# Designing a helical minibinder against a bacterial SnoaL-like domain

A tryptophan in a loop of the target, a bacterial SnoaL-like domain-containing protein, is the most distinctive residue of the site considered here. The starting design, a 72-residue minibinder, meets it with side chains from its second and third helices. All structures and binding effects below are computed estimates, and only experiment could confirm them.

Target sequence: MYHRIVRSRVLATFAHLNSHDYRSVVDTFSPHITHRFAGDHALGGMRHSRTAAQRWYERLFRLFPDLRFFVENIVVAGLPHHTQVAVQFRVELTDPVGERYENRVAQLIRIKWGKIVHIDLYEDTSKLVRLLTMLSDCGTTEASAAPITD

Starting binder sequence: MEDEEEEERKRKRRRAMERIVRLIFAAYKGLSREQKEVATDRIWRALVKFFNEEETEEFSEVWDELYEEEEQ

Folding the sequences together gives this model.
């Protein structure tokens, strides 16, 4: 029962992201969430607050306004006081030269008492950095900005 | 003056929270795995119904402290 509720809520967050409603996703975060995206780039680093995590999602959708998310697998373990979730998903967008871009993402989530307290994201960083470089070369200076940290 | 009174109220609330969580945890720690699943679900539902965000975070912090002590 509990694990099915967790799975359903995780799927709902991806539905929100696909409608660009990242605010509803951020509302599920602890105020003291730790949020990390692997790699040294504009979307990388670690955030230590819900406020900083929200700025990260704002940047994400500024950089990639047509970004789409496709969940492929969800694994849930634990109880309400300590729940671990692993998600495999694919992202798609159109790059600056009009070609299809995709990447596969692993996301590790920790939940305590219904709030997300930690997110750790991994994907093919070489592929993402090349995409960010293309954006920067086309005049999108935020694509080469320092990571959002606090 | 006013800051001292507010800090004293916060300390009293934290101490009350610690007492509540300790009582709940004491009852919880002796349960079987199946019983713990039911208990944590009921605890979670109570937090949603009766506690605001700050109180839930405080509950979670104290719960974690007690859980770590028990692992020692």
């Amino acid at each position: 029962m509990y694990h099915r509720i967790v799975r359903s809520r995780v799927l709902a967050t991806f539905a929100h992201l696909n409608s660009h409603d990242y605010r509803s996703v951020v509302d599920t975060f602890s105020p003291h969430i730790t949020h990390r995206f692997a790699g040294d780039h504009a979307l990388g680093g670690m955030r230590h607050s819900r406020t900083a995590a929200q700025r990260w999602y704002e940047r994400l959708f500024r950089l990639f306004p047509d970004l789409r998310f496709f969940v492929e697998n969800i694994v849930v373990a634990g109880l309400p006081h300590h729940t671990q979730v692993a998600v495999q998903f694919r992202v798609e967008l159109t790059d600056p030269v009009g070609e299809r871009y995709e990447n596969r993402v692993a996301q590790l989530i920790r939940i305590k008492w219904g709030k997300i307290v930690h997110i750790d994201l991994y994907e093919d960083t070489s592929k993402l950095v090349r995409l960010l470089t293309m954006l920067s070369d086309c005049g999108t200076t935020e694509a080469s900005a320092a990571p959002i940290t606090d | 003056m006013e800051d001292e009174e507010e800090e004293e109220r916060k300390r009293k609330r934290r101490r009350a929270m610690e007492r509540i969580v300790r009582l709940i945890f004491a009852a919880y720690k002796g349960l079987s795995r199946e019983q713990k699943e039911v208990a944590t679900d009921r605890i979670w539902r109570a937090l949603v119904k009766f506690f605001n965000e700050e109180e839930t975070e405080e509950f979670s912090e104290v719960w974690d402290e007690l859980y770590e002590e028990e692992e020692q």

This tryptophan, the target's Trp113, lies between Lys112 and Gly114. The site also takes in the target's N-terminal helix (Tyr2, Ile5, Arg9), the loop from Leu79 to His81, and a flank formed by Ser30, Pro31, Arg50 and Lys115. Each round makes one or two substitutions in the incumbent, the best binder so far, and compares the variant with it.

## The face around Trp113

In round 1, variant T56I shows a predicted loss in affinity. The binder's Thr56, on helix 3, only grazes the target's Trp113, and with isoleucine there the binder has no reliably modelled pose. The larger side chain, which lacks the hydroxyl, may fit poorly here, but so marginal a contact does not settle the cause.

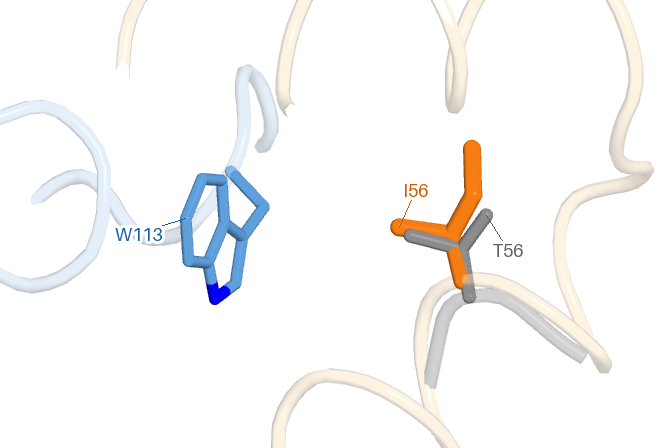
T56I beside the target's Trp113, with the old side chain in gray, the new one in orange and target residues in blue. These views use one predicted model apiece and draw its polar contacts as dashes; the description keeps to bonds found in a majority of the models.

Round 2, E54L, is predicted to reduce affinity relative to the incumbent. The binder's Glu54, also on helix 3, has no lasting contact with the target, yet leucine leaves the docking uncertain. The contacts do not explain this result.

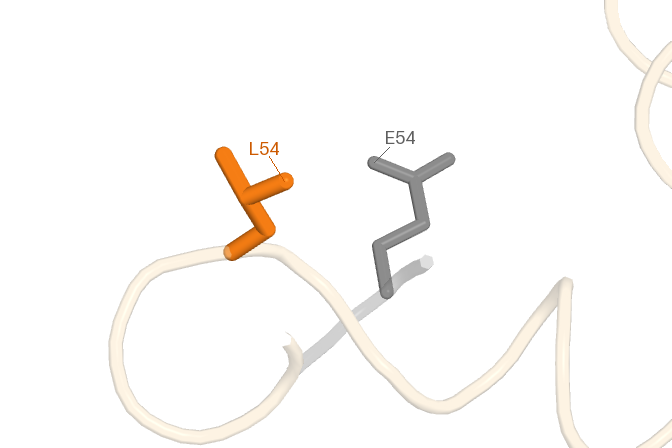
E54L laid onto the earlier design's pose, with no target residue close enough to be drawn.

Following F59L in round 3, the binder is expected to bind less tightly. Its Phe59, on helix 3, rests against the target's Trp113, whereas the leucine variant cannot be placed with confidence. Leucine keeps the hydrophobic character but gives up the flat ring, suggesting that size or aromaticity matters against the indole.

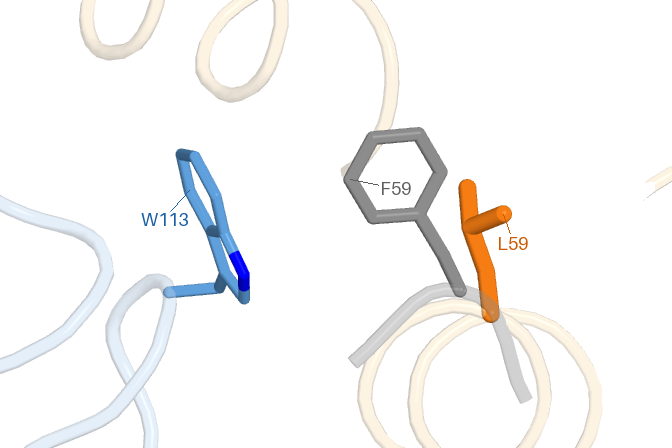
F59L laid onto the earlier design's pose, next to the target's Trp113.

Round 4 tests L47F, and the computed affinity falls. The binder's Leu47 meets the target's Trp113 from helix 2, and phenylalanine in its place yields no dependable complex. This position seems to depend on the particular shape of leucine, which a rigid ring does not reproduce.

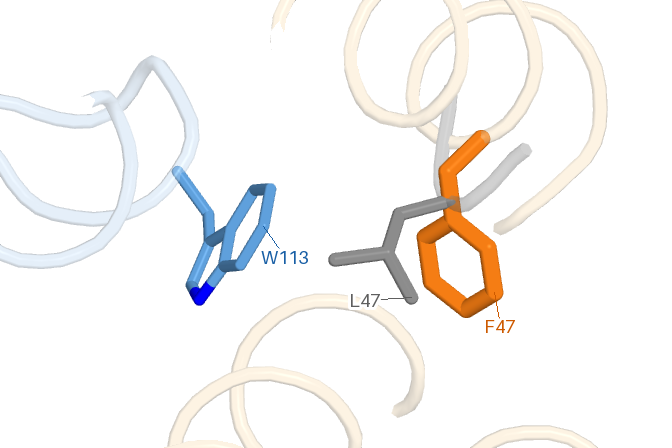
L47F beside the target's Trp113.

## The flanks and the target's loops

The pair Y28F/D64A, in round 5, is predicted to weaken binding. The binder's Tyr28, on helix 1, brushes the target's Leu79 and His81, while Asp64, on helix 3, lies against the target's Lys112 and forms a salt bridge with it. The variant lacks both the hydroxyl and the carboxylate, and its pose is unresolved. Losing the salt bridge is a plausible cause, but the two effects cannot be separated.

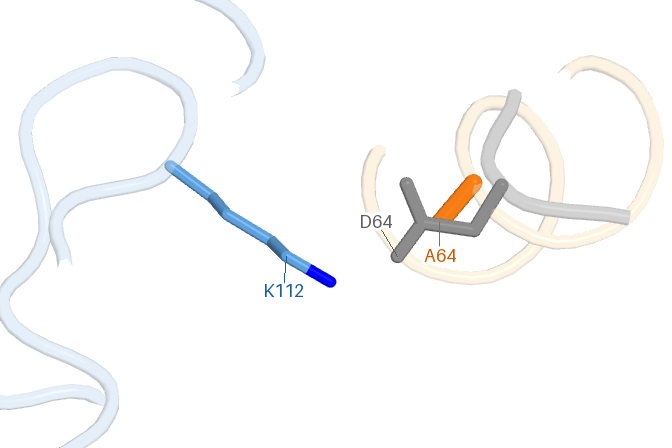
D64A laid onto the earlier design's pose, near the target's Lys112.

With D64Y alone, in round 6, the binder is expected to hold the target less tightly. Tyrosine offers ample surface but no negative charge for the target's Lys112, and no convincing pose emerges. Both variants lacking Asp64 thus fare worse, consistent with a need for its charge.

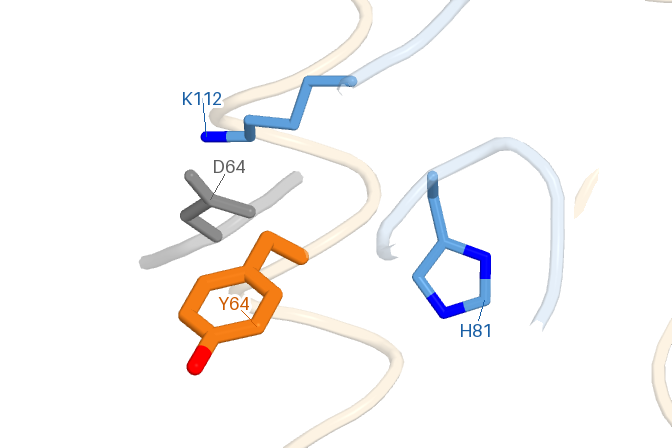
D64Y with the target's His81 and Lys112.

Variant W44L, in round 7, gives a predicted drop in affinity. The binder's Trp44, on helix 2, has the widest reach in the interface, touching the target's Tyr2, Ile5, Arg9, Pro80, Trp113 and Gly114. Leucine is probably too small to span the N-terminal helix and the neighbouring loops, and the variant has no well-defined position on the target.

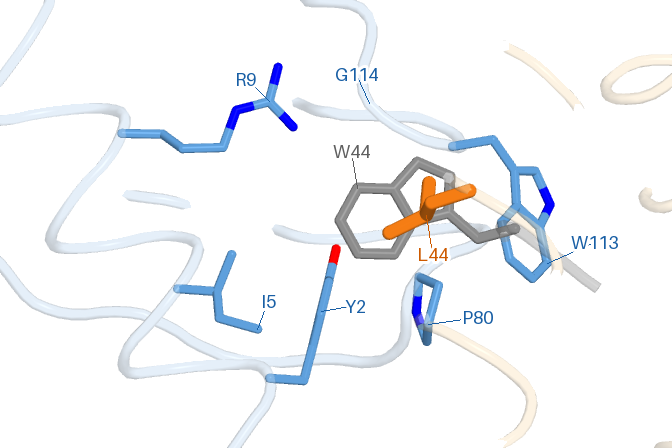
W44L among the target's Tyr2, Ile5, Arg9, Pro80, Trp113 and Gly114.

Round 8, K36R, is predicted to lower affinity against the incumbent. The binder's Lys36, on helix 2, makes no consistent contact with the target, and arginine preserves its charge. The pose nevertheless becomes unreliable, for reasons the contacts do not reveal.

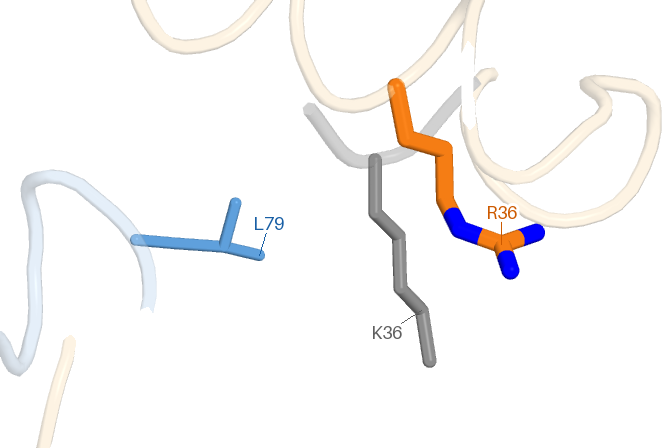
K36R near the target's Leu79.

After E53P in round 9, weaker binding is expected. The binder's Glu53, on helix 3, sits against the target's Pro31 and forms salt bridges with Arg50 and Lys115; the proline variant has no settled pose. Proline removes the charge and the backbone amide hydrogen, so lost ion pairs, a disturbed helix or both could be responsible.

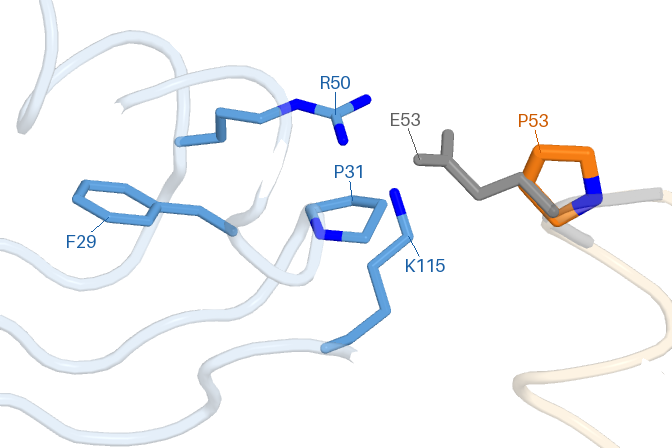
E53P laid onto the earlier design's pose, with the target's Phe29, Pro31, Arg50 and Lys115.

## The side chains lining Trp113

Round 10 brings W63L and a computed loss in affinity. The binder's Trp63, on helix 3, contacts both His81 and Trp113 of the target. With leucine the complex is no longer confidently modelled, perhaps because a broad ring system is needed to cover both residues.

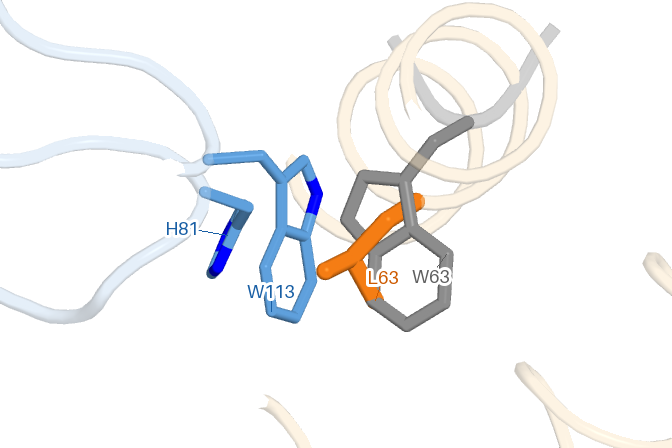
W63L beside the target's His81 and Trp113.

F59Q, in round 11, is predicted to diminish affinity. A polar amide replaces the ring that the binder's Phe59 presents to the target's Trp113, and the docking is again indeterminate. Since hydrophobic leucine also falls short here, the aromatic surface is the likelier requirement.

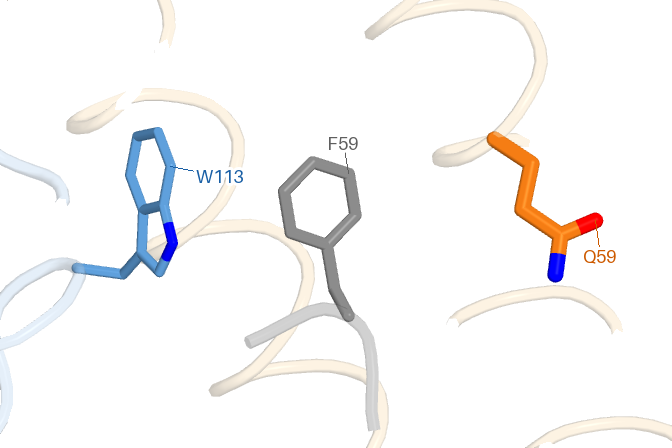
F59Q laid onto the earlier design's pose, next to the target's Trp113.

Following L47R in round 12, the binder should bind less tightly, according to the prediction. Arginine puts a long, charged side chain where the binder's Leu47 packs against the target's Trp113, and no trustworthy pose results. Together with L47F, this suggests that the position suits a compact aliphatic residue.

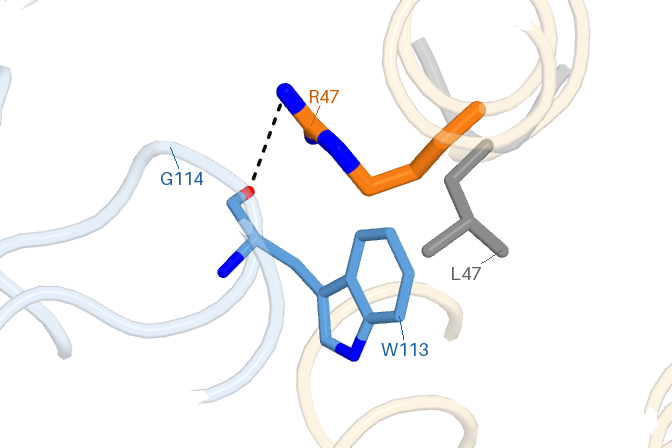
L47R with the target's Trp113 and Gly114.

## Helix 2 and the target's N-terminal region

In round 13, variant V48E shows a large predicted gain in affinity. The binder's Val48, on helix 2, has no steady partner on the target, whereas Glu48 forms a salt bridge with the target's Arg9. Glutamate supplies both reach and complementary charge, probably securing the edge of the patch that Trp44 covers. This variant becomes the incumbent.

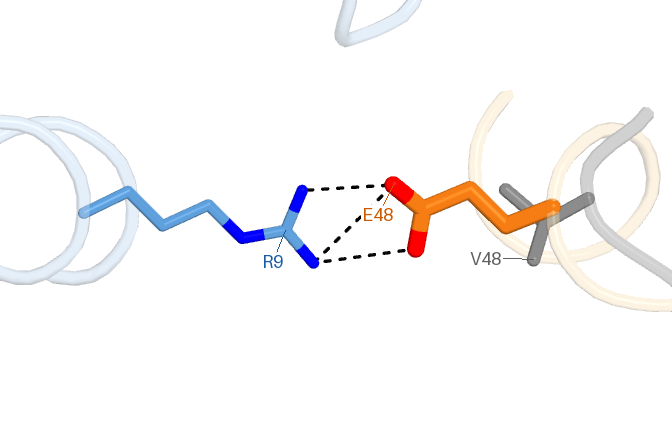
V48E beside the target's Arg9.

Round 14, E37A/Y67H, is predicted to enhance affinity over the new incumbent. On helix 2, the binder's Glu37 packs against the target's Leu79, which alanine only skims. On helix 3, Tyr67 rests on the target's His81, and histidine likewise keeps only a faint contact. Elsewhere, the binder's Thr40 gains contact with His81, while Trp44 loses contact with the target's Gly114.

Smaller side chains may let the binder settle differently against this loop, but the contacts do not clearly explain the gain, and neither substitution can be credited alone. Both are carried forward with V48E.

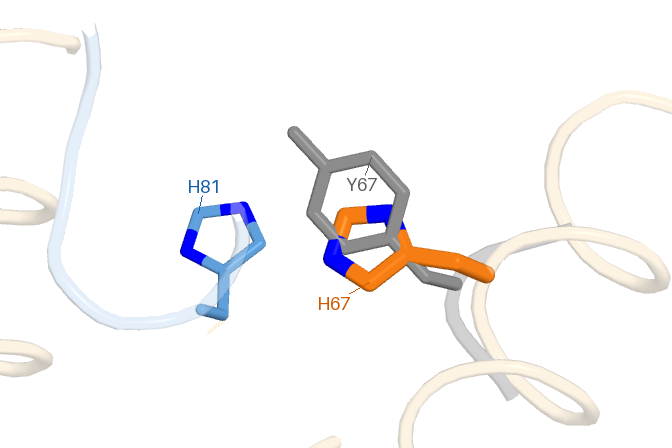
Y67H beside the target's His81.

With W44F in round 15, the binder is expected to bind far less tightly. In the incumbent, Trp44 touches the target's Tyr2, Ile5, Arg9, Pro80 and Trp113, but the phenylalanine variant has no credible pose. As with leucine, the smaller side chain presumably cannot fill the space, so aromaticity alone appears insufficient.

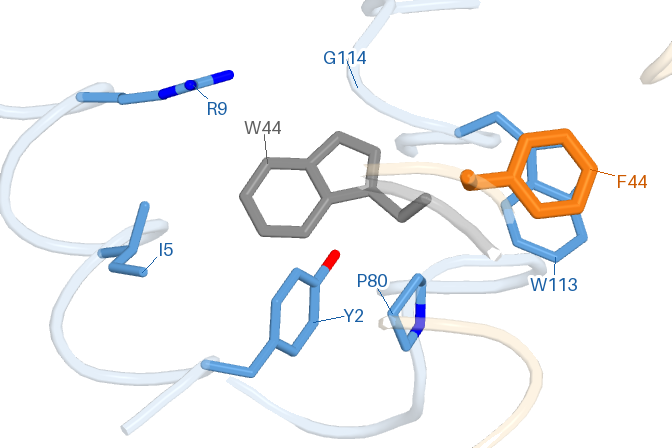
W44F laid onto the earlier design's pose, among the target's Tyr2, Ile5, Arg9, Pro80, Trp113 and Gly114.

Variant D41F, in round 16, yields a predicted gain in affinity. The binder's Asp41, on helix 2, makes only glancing contact with the target's Tyr2 and Pro80. Phe41 packs against Met1, Tyr2 and Ile5, and the binder's Trp44 regains its contact with Gly114. A ring probably suits this largely nonpolar patch better than a carboxylate, which is costly to strip of water. D41F joins the incumbent.

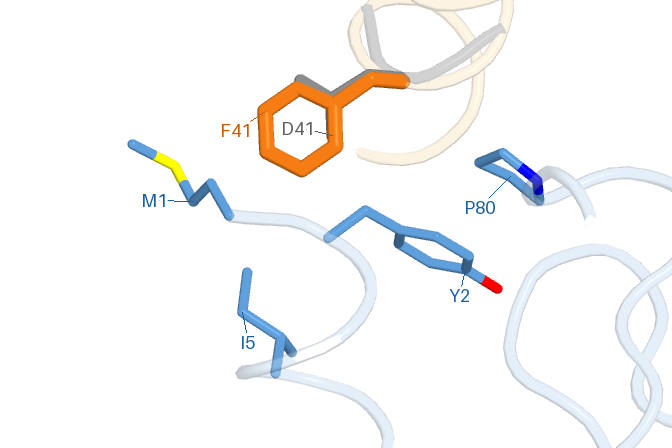
D41F with the target's Met1, Tyr2, Ile5 and Pro80.

Round 17 repeats W44F in this background, and it is predicted to reduce affinity sharply. The binder's Trp44 reaches from the target's N-terminal helix to Pro80, Trp113 and Gly114, and replacing it again leaves the pose uncertain. The neighbouring Phe41 apparently cannot compensate for the missing indole.

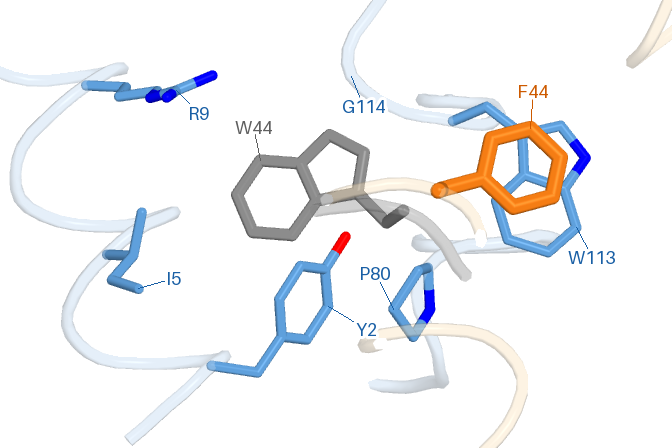
W44F laid onto the earlier design's pose, with the target's Tyr2, Ile5, Arg9, Pro80, Trp113 and Gly114.

## The assembled interface

The best design overall is that of round 16, carrying E37A/D41F/V48E/Y67H. Its interface is confidently modelled, and its predicted binding is far stronger than that of the starting design.

Final binder sequence: MEDEEEEERKRKRRRAMERIVRLIFAAYKGLSREQKAVATFRIWRALEKFFNEEETEEFSEVWDELHEEEEQ

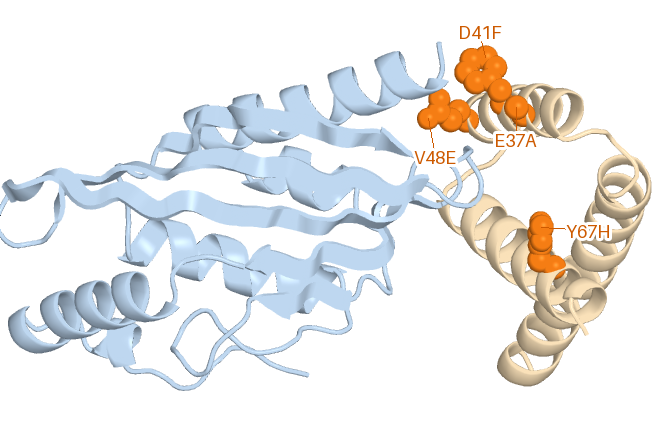
The whole final complex, with the target in pale blue, the binder in pale orange and the side chains that differ from the start as orange spheres.

The predictions favor a largely hydrophobic cradle for the target's Trp113, built from the binder's Thr40, Ile43, Trp44, Leu47, Phe59 and Trp63. Among the residues tried, they prefer tryptophan at 44 and 63, an aromatic ring at 59 and a compact aliphatic side chain at 47. Phenylalanine at 41 extends this core over the target's Met1, Tyr2 and Ile5.

Around the core, they favor acidic binder residues opposite the target's basic ones: Glu48 for Arg9, Glu53 for Arg50 and Asp64 for Lys112. The binder's Glu57 adds a hydrogen bond to the target's Ser30 and lies against Pro31, though it is never varied. Also untested is the binder's Arg45, whose positive charge sits close to the target's Arg9. Alanine at 37 and histidine at 67 are favored as a pair.

The predictions argue against shrinking the core aromatics, placing a ring or a positive charge at 47, introducing proline at 53 or giving up the acid at 64. They also advise caution at the margins, where T56I, E54L and K36R all lower computed affinity although the original residues have little or no contact with the target.